# Exploring mutations in a minibinder for FliT

The target is the flagellar protein FliT from Rhodanobacteraceae.

Target sequence: MSYATDDAEMSSAREILYLCRGKLLGEVRQEKSCSQPDAGRLADLGGMLDQLRDDIRAVHAGDRAVITRARVLYGRLVRAWYAPAPH

Starting minibinder: AEAVREHIKKYKKLAELFVKLIRMLETVAAESRGNSANHKFGKQAIKETGQDQAQAKKDYKARLAELRAAD

The two are predicted to dock like this:
Amino acid sequence: MSYATDDAEMSSAREILYLCRGKLLGEVRQEKSCSQPDAGRLADLGGMLDQLRDDIRAVHAGDRAVITRARVLYGRLVRAWYAPAPH
Amino acid sequence: AEAVREHIKKYKKLAELFVKLIRMLETVAAESRGNSANHKFGKQAIKETGQDQAQAKKDYKARLAELRAAD
């Protein structure tokens, strides 16, 4: 992977957003499989997925503000989800 | 007037994102009780995201004033 251009930043943002999407889609599937799914939680997850869809489109279009925002904001969330647990 | 309305709409979407991100980070921090490294990272992430939220609000207000002055 080359870090000589802004393309590395776009690729990093895209990877982060795809990880977020996969995690959120998994959580939607898990919640829908519950005997009493929480409609409020499903609405929150769906809203985040809608915003993520718009941000993925913007990253593919080269929107530098969205690329930077995705790496910072969504990056924190991905790191929090996938940080190693001690046990 | 159009630029002002678009700026308000754009910020409203960003403000909603901050609320959702902080809520999800709070869930991660709560679920990582007993894992001090993950708990500290989650709390730091909440702090940093709150700082970004405050800065975005400041930037929003400054740009809004600029747009209204141009009218």

Every structure and binding outcome here is a computational prediction, and none comes from a laboratory measurement.

## Step 1: Lysine in place of Val28

Problem: With the starting design as the template, what does lysine in place of Val28 do in the binder's first helix?

Solution: Predicted affinity is far lower, so the template is unchanged. Valine rests against the target's Ala80, while the lysine variant yields no reliable model of the complex. A long, charged side chain probably suits this small nonpolar contact poorly.

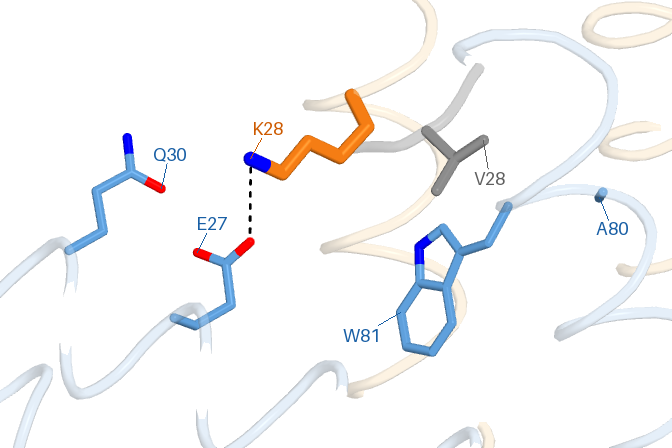
Lysine (orange) in place of Val28 (gray), with target residues Glu27, Gln30, Ala80 and Trp81 in blue. Only one of the repeated predictions is pictured each time, with dashes for its possible hydrogen bonds; only those that persist from model to model count as bonds in the text.

## Step 2: Arginine in place of Thr27

Problem: How does arginine in place of Thr27, one position earlier, fare?

Solution: It ranks higher and becomes the template. Threonine has no consistent partner, whereas arginine lies against the target's Arg41 despite their like charges. The binder's Lys13 also gains a salt bridge to target Asp54, and its Met24 and Ala37 reach target Leu45 and Pro86, respectively. These additions may outweigh the repulsion.

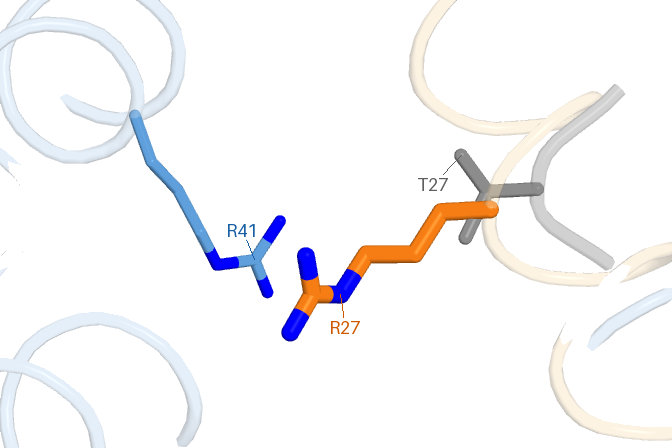
Arginine in place of Thr27, beside target Arg41.

## Step 3: Serine in place of Leu17, tyrosine in place of Asp52

Problem: What happens with serine in place of Leu17 in the first helix and tyrosine in place of Asp52 in the second?

Solution: The pair comes out far behind in the prediction and is dropped. In the template, Leu17 nestles among the target's Met48, Gln51 and Tyr74, while Asp52 touches target Leu73 and forms a salt bridge with Arg76. The variant cannot be placed with confidence. Lost nonpolar bulk, lost charge or both could be responsible.

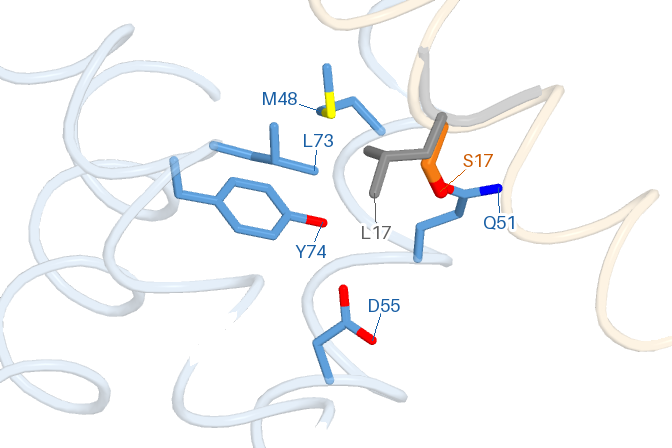
Serine in place of Leu17, overlaid on the template's pose with target Met48, Gln51 and Tyr74.

## Step 4: Tryptophan in place of Thr49

Problem: What is the effect of tryptophan in place of Thr49, in the second helix?

Solution: This is a much poorer predicted binder, so threonine stays. Thr49 hydrogen-bonds to the target's Arg76, and with tryptophan no dependable binding arrangement emerges. The large ring plausibly sacrifices that bond and crowds the site.

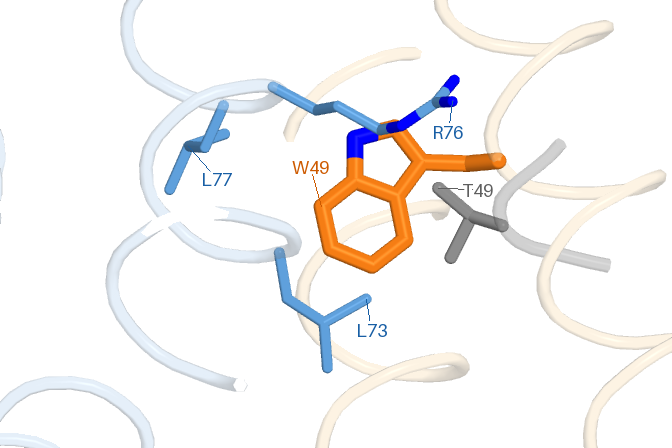
Tryptophan in place of Thr49, with target Leu73, Arg76 and Leu77.

## Step 5: Lysine in place of Asn38

Problem: Earlier in the second helix, how does lysine in place of Asn38 compare?

Solution: The modelled interaction gets stronger, and lysine joins the template. Asparagine only grazes the target's Ala83 and Pro84, while lysine hydrogen-bonds to the backbone of target Trp81. Its longer reach probably brings its amino group to a carbonyl oxygen at the end of the target's helix.

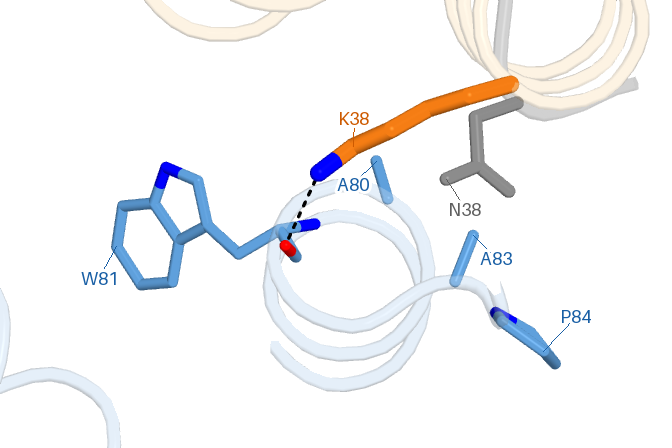
Lysine in place of Asn38, with target Ala80, Trp81, Ala83 and Pro84.

## Step 6: Tyrosine in place of Arg23

Problem: What follows from tyrosine in place of Arg23, in the first helix?

Solution: The variant ranks far lower and is set aside. Arg23 forms a salt bridge with the target's Asp44, which neutral tyrosine cannot reproduce. The variant has no trustworthy bound structure, suggesting that this charge pair helps position the helix.

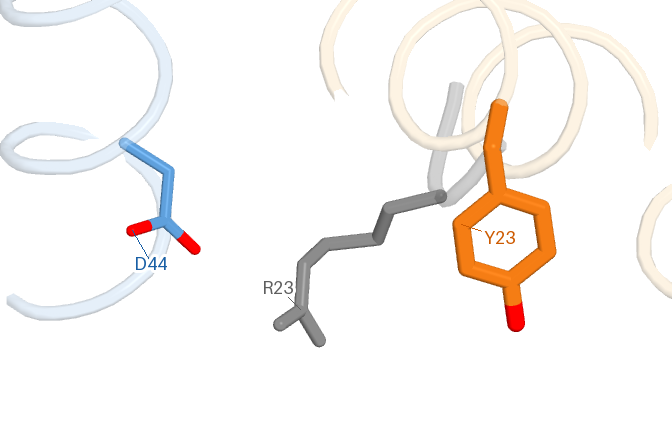
Tyrosine in place of Arg23, with target Asp44.

## Step 7: Leucine in place of Lys20

Problem: A helical turn away, what does leucine in place of Lys20 change?

Solution: Predicted affinity is higher, and the mutation carries forward. Lysine lies against the target's Gly47 and Met48. Leucine keeps those contacts and adds target Asp44. A branched, nonpolar side chain likely covers the glycine and methionine surface more comfortably than a charged one.

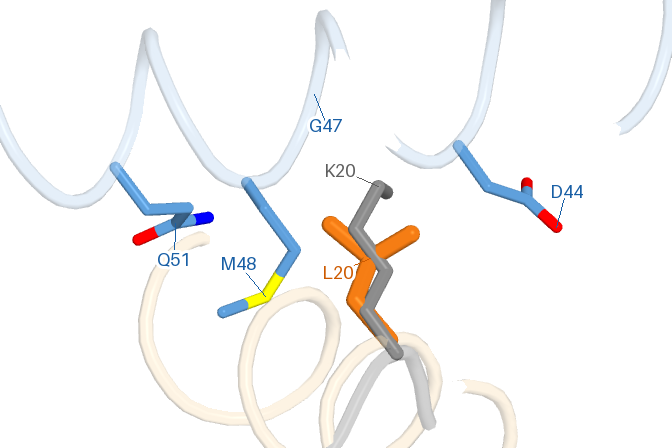
Leucine in place of Lys20, with target Asp44, Gly47, Met48 and Gln51.

## Step 8: Lysine in place of Gly50

Problem: How does the design respond to lysine in place of Gly50, in the second helix?

Solution: It ranks about the same, so the template keeps glycine. Neither residue touches the target consistently, which may explain the indifference. The binder's Lys38 loses a contact with target Ala83 at no evident cost.

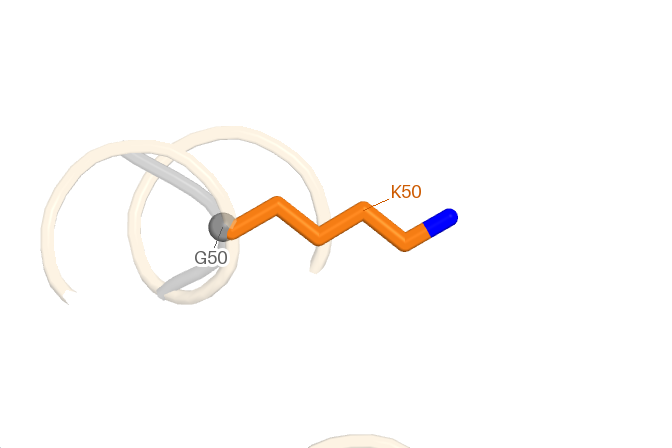
Lysine in place of Gly50, with no target residue near enough to show.

## Step 9: Serine in place of Ala1, valine in place of Gly42

Problem: What comes of serine in place of Ala1, at the binder's tip, together with valine in place of Gly42, in the second helix?

Solution: The pair comes out ahead in the prediction and becomes the template. Valine meets the target's Ala80, where glycine has no steady contact, while position 1 stays uninvolved. The binder's Lys38 also stops leaning on target Trp81. Valine filling a gap is a reasonable explanation, but neither mutation is tested alone.

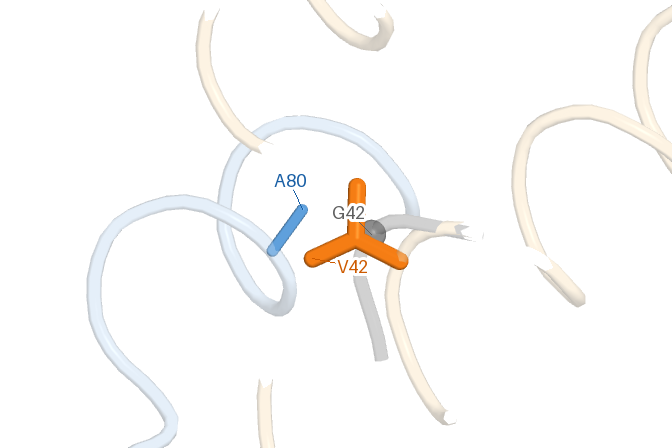
Valine in place of Gly42, beside target Ala80.

## Step 10: Lysine in place of Met24, tyrosine in place of Glu48

Problem: How do lysine in place of Met24 and tyrosine in place of Glu48, one in each helix, fare together?

Solution: The modelled interaction gets much weaker, and both are discarded. Met24 sits among the target's Asp44, Leu45, Met48 and Leu77, and Glu48 forms a salt bridge with target Arg76. The variant's placement is too uncertain to read. Burying a charge in mostly oily surroundings could hurt, as could removing the bridge.

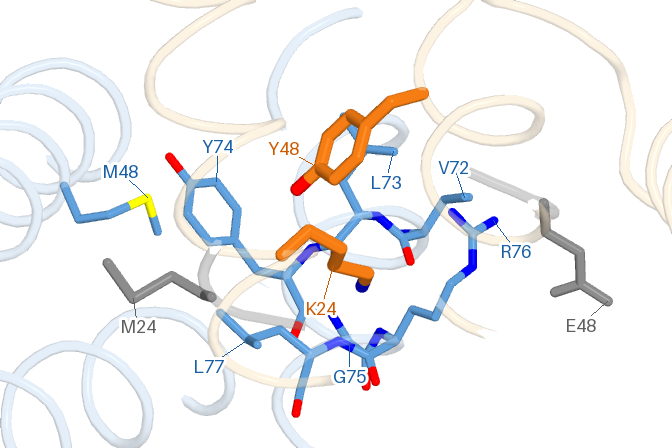
Lysine in place of Met24 and tyrosine in place of Glu48, overlaid on the template's pose with target Met48, Arg76 and Leu77.

## Step 11: Tyrosine in place of Leu17, histidine in place of Phe41

Problem: What about tyrosine in place of Leu17 in the first helix, with histidine in place of Phe41 in the second?

Solution: The result is a poorer predicted binder, so the template stands. Tyrosine retains leucine's partners and adds the target's Leu73. Histidine stays against target Arg79 and hydrogen-bonds to its backbone, but trades Ala80 for Ala83. Meanwhile, the binder's Met24 loses target Met48. The more polar rings may disturb the nonpolar fit, though their effects cannot be separated.

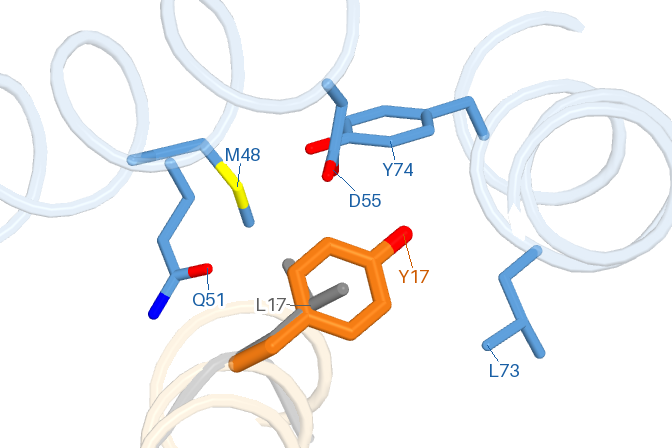
Tyrosine in place of Leu17, with target Met48, Gln51, Leu73 and Tyr74.

## Step 12: Valine in place of Leu25, arginine in place of Phe41

Problem: Where does the design land with valine in place of Leu25, in the first helix, and arginine in place of Phe41?

Solution: Predicted affinity is essentially unchanged, and neither mutation is kept. Leucine presses against the target's Leu77, while the shorter valine only brushes Leu77 and Ala80. Arginine contacts target Ala83 instead of Arg79 and Ala80. The contacts do not explain why this looser fit does as well.

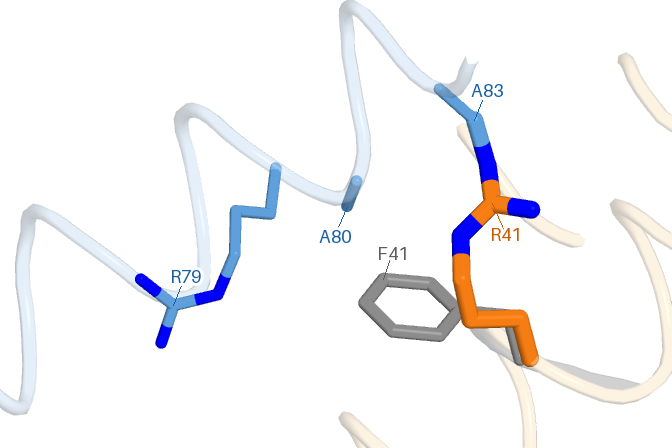
Arginine in place of Phe41, with target Arg79, Ala80 and Ala83.

## Step 13: Glutamine in place of Arg27

Problem: Back in the first helix, what does glutamine in place of Arg27 do?

Solution: The two designs rank about level, and arginine remains. Glutamine removes the like-charge pairing with the target's Arg41 but hardly reaches that residue, so the effects may cancel. Positive charge seems unnecessary here, and both long side chains may simply suit a helix better than threonine.

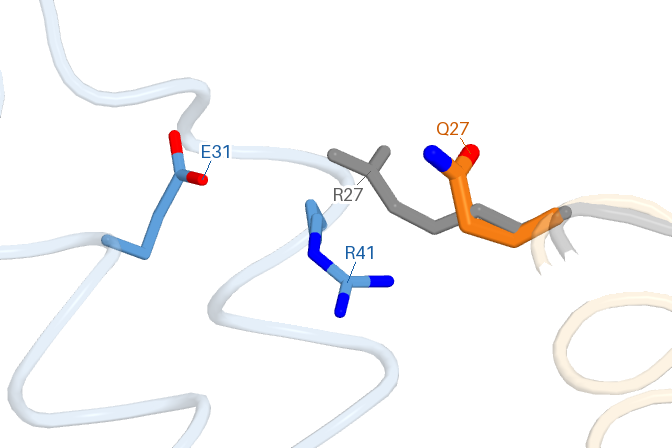
Glutamine in place of Arg27, with target Glu31 and Arg41.

## Step 14: Leucine in place of Glu16

Problem: How does leucine in place of Glu16, also in the first helix, compare?

Solution: The modelled interaction holds about steady, so glutamate stays. Either side chain merely skims the target's Gln51, probably leaving leucine little surface to bury.

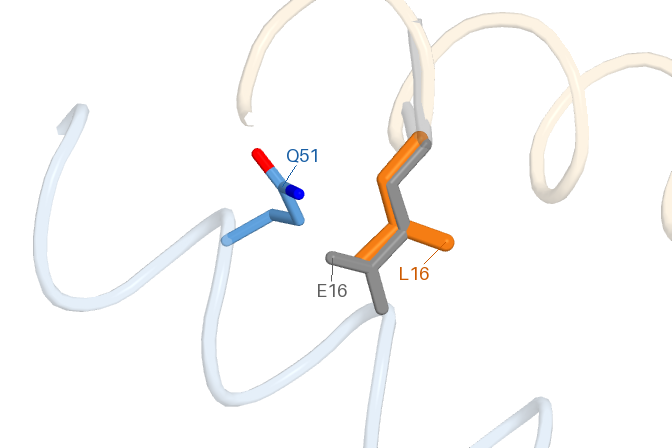
Leucine in place of Glu16, beside target Gln51.

## Step 15: Asparagine in place of Lys13

Problem: One turn earlier, what is the effect of asparagine in place of Lys13?

Solution: It is a comparable predicted binder, and the template keeps lysine. Asparagine gives up the contact and salt bridge with the target's Asp54, but the hydrogen bond from the binder's backbone to target Gln51 survives. This particular bridge appears to contribute little.

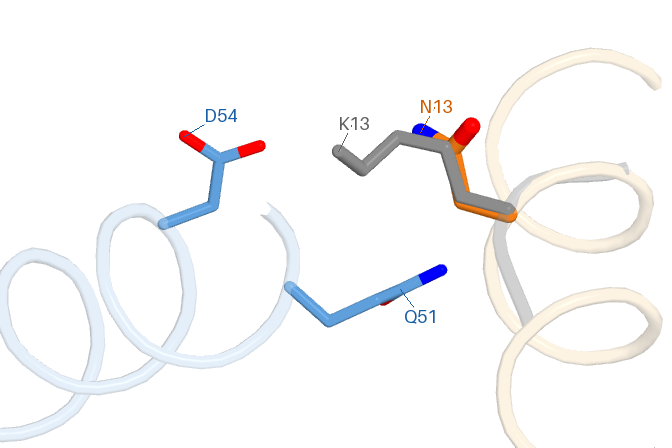
Asparagine in place of Lys13, with target Gln51 and Asp54.

## Step 16: Tryptophan in place of Ala45 and Asp52

Problem: What happens with tryptophan in place of both Ala45 and Asp52, along the second helix?

Solution: Predicted affinity is lower, and the pair is not adopted. Trp45 keeps alanine's contact with the target's Arg76 and extends to Arg79 and Ala80. Trp52 keeps target Leu73 and adds Val72, but forfeits the Arg76 salt bridge.

Elsewhere, the binder's Leu21 loses target Leu77, its Phe41 loses target Arg79, and its Lys38 shifts its hydrogen bond from the backbone of target Trp81 to that of Ala80. Added bulk, lost charge or both may unsettle the fit.

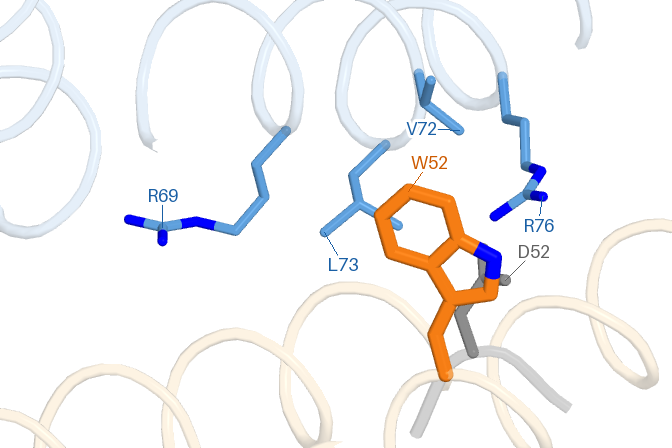
Tryptophan in place of Asp52, with target Arg69, Val72, Leu73 and Arg76.

## The resulting design

The template from step 9 is the overall best and ranks far higher than the start, with a confidently predicted interface. It carries serine in place of Ala1, leucine in place of Lys20, arginine in place of Thr27, lysine in place of Asn38 and valine in place of Gly42.

Final sequence: SEAVREHIKKYKKLAELFVLLIRMLERVAAESRGNSAKHKFVKQAIKETGQDQAQAKKDYKARLAELRAAD

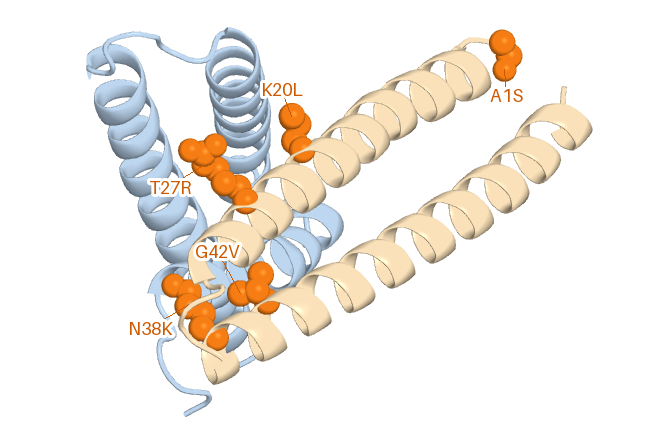
The whole final complex, with the target pale blue, the binder pale orange and side chains that differ from the start as orange spheres.

## What FliT wants from a binder

The predictions favor a nonpolar face on the binder's first helix. Its Leu17, Leu20, Leu21 and Met24 gather around the target's Met48, while its Leu14, Phe18 and Leu25 meet target Arg69, Leu73 and Leu77, respectively.

They also favor specific polar partners. The binder's positive Arg23 pairs with target Asp44, and its acidic Glu48 and Asp52 join its small, hydrogen-bonding Thr49 around target Arg76. Lysine at binder position 38 reaches the backbone of target Trp81. Valine at 42 appears to suit target Ala80, though it is only tested in a pair.

Binder position 27 takes arginine or glutamine about equally well, and positions 13, 16 and 50 tolerate the alternatives tried, as do 25 and 41 when changed together.

The clearest things to avoid are lysine at binder position 28, tyrosine at 23 and tryptophan at 49. Paired mutations also caution against polar or charged residues at 17 and 24, and against crowding target Arg76 with aromatic rings at the expense of its acidic partners.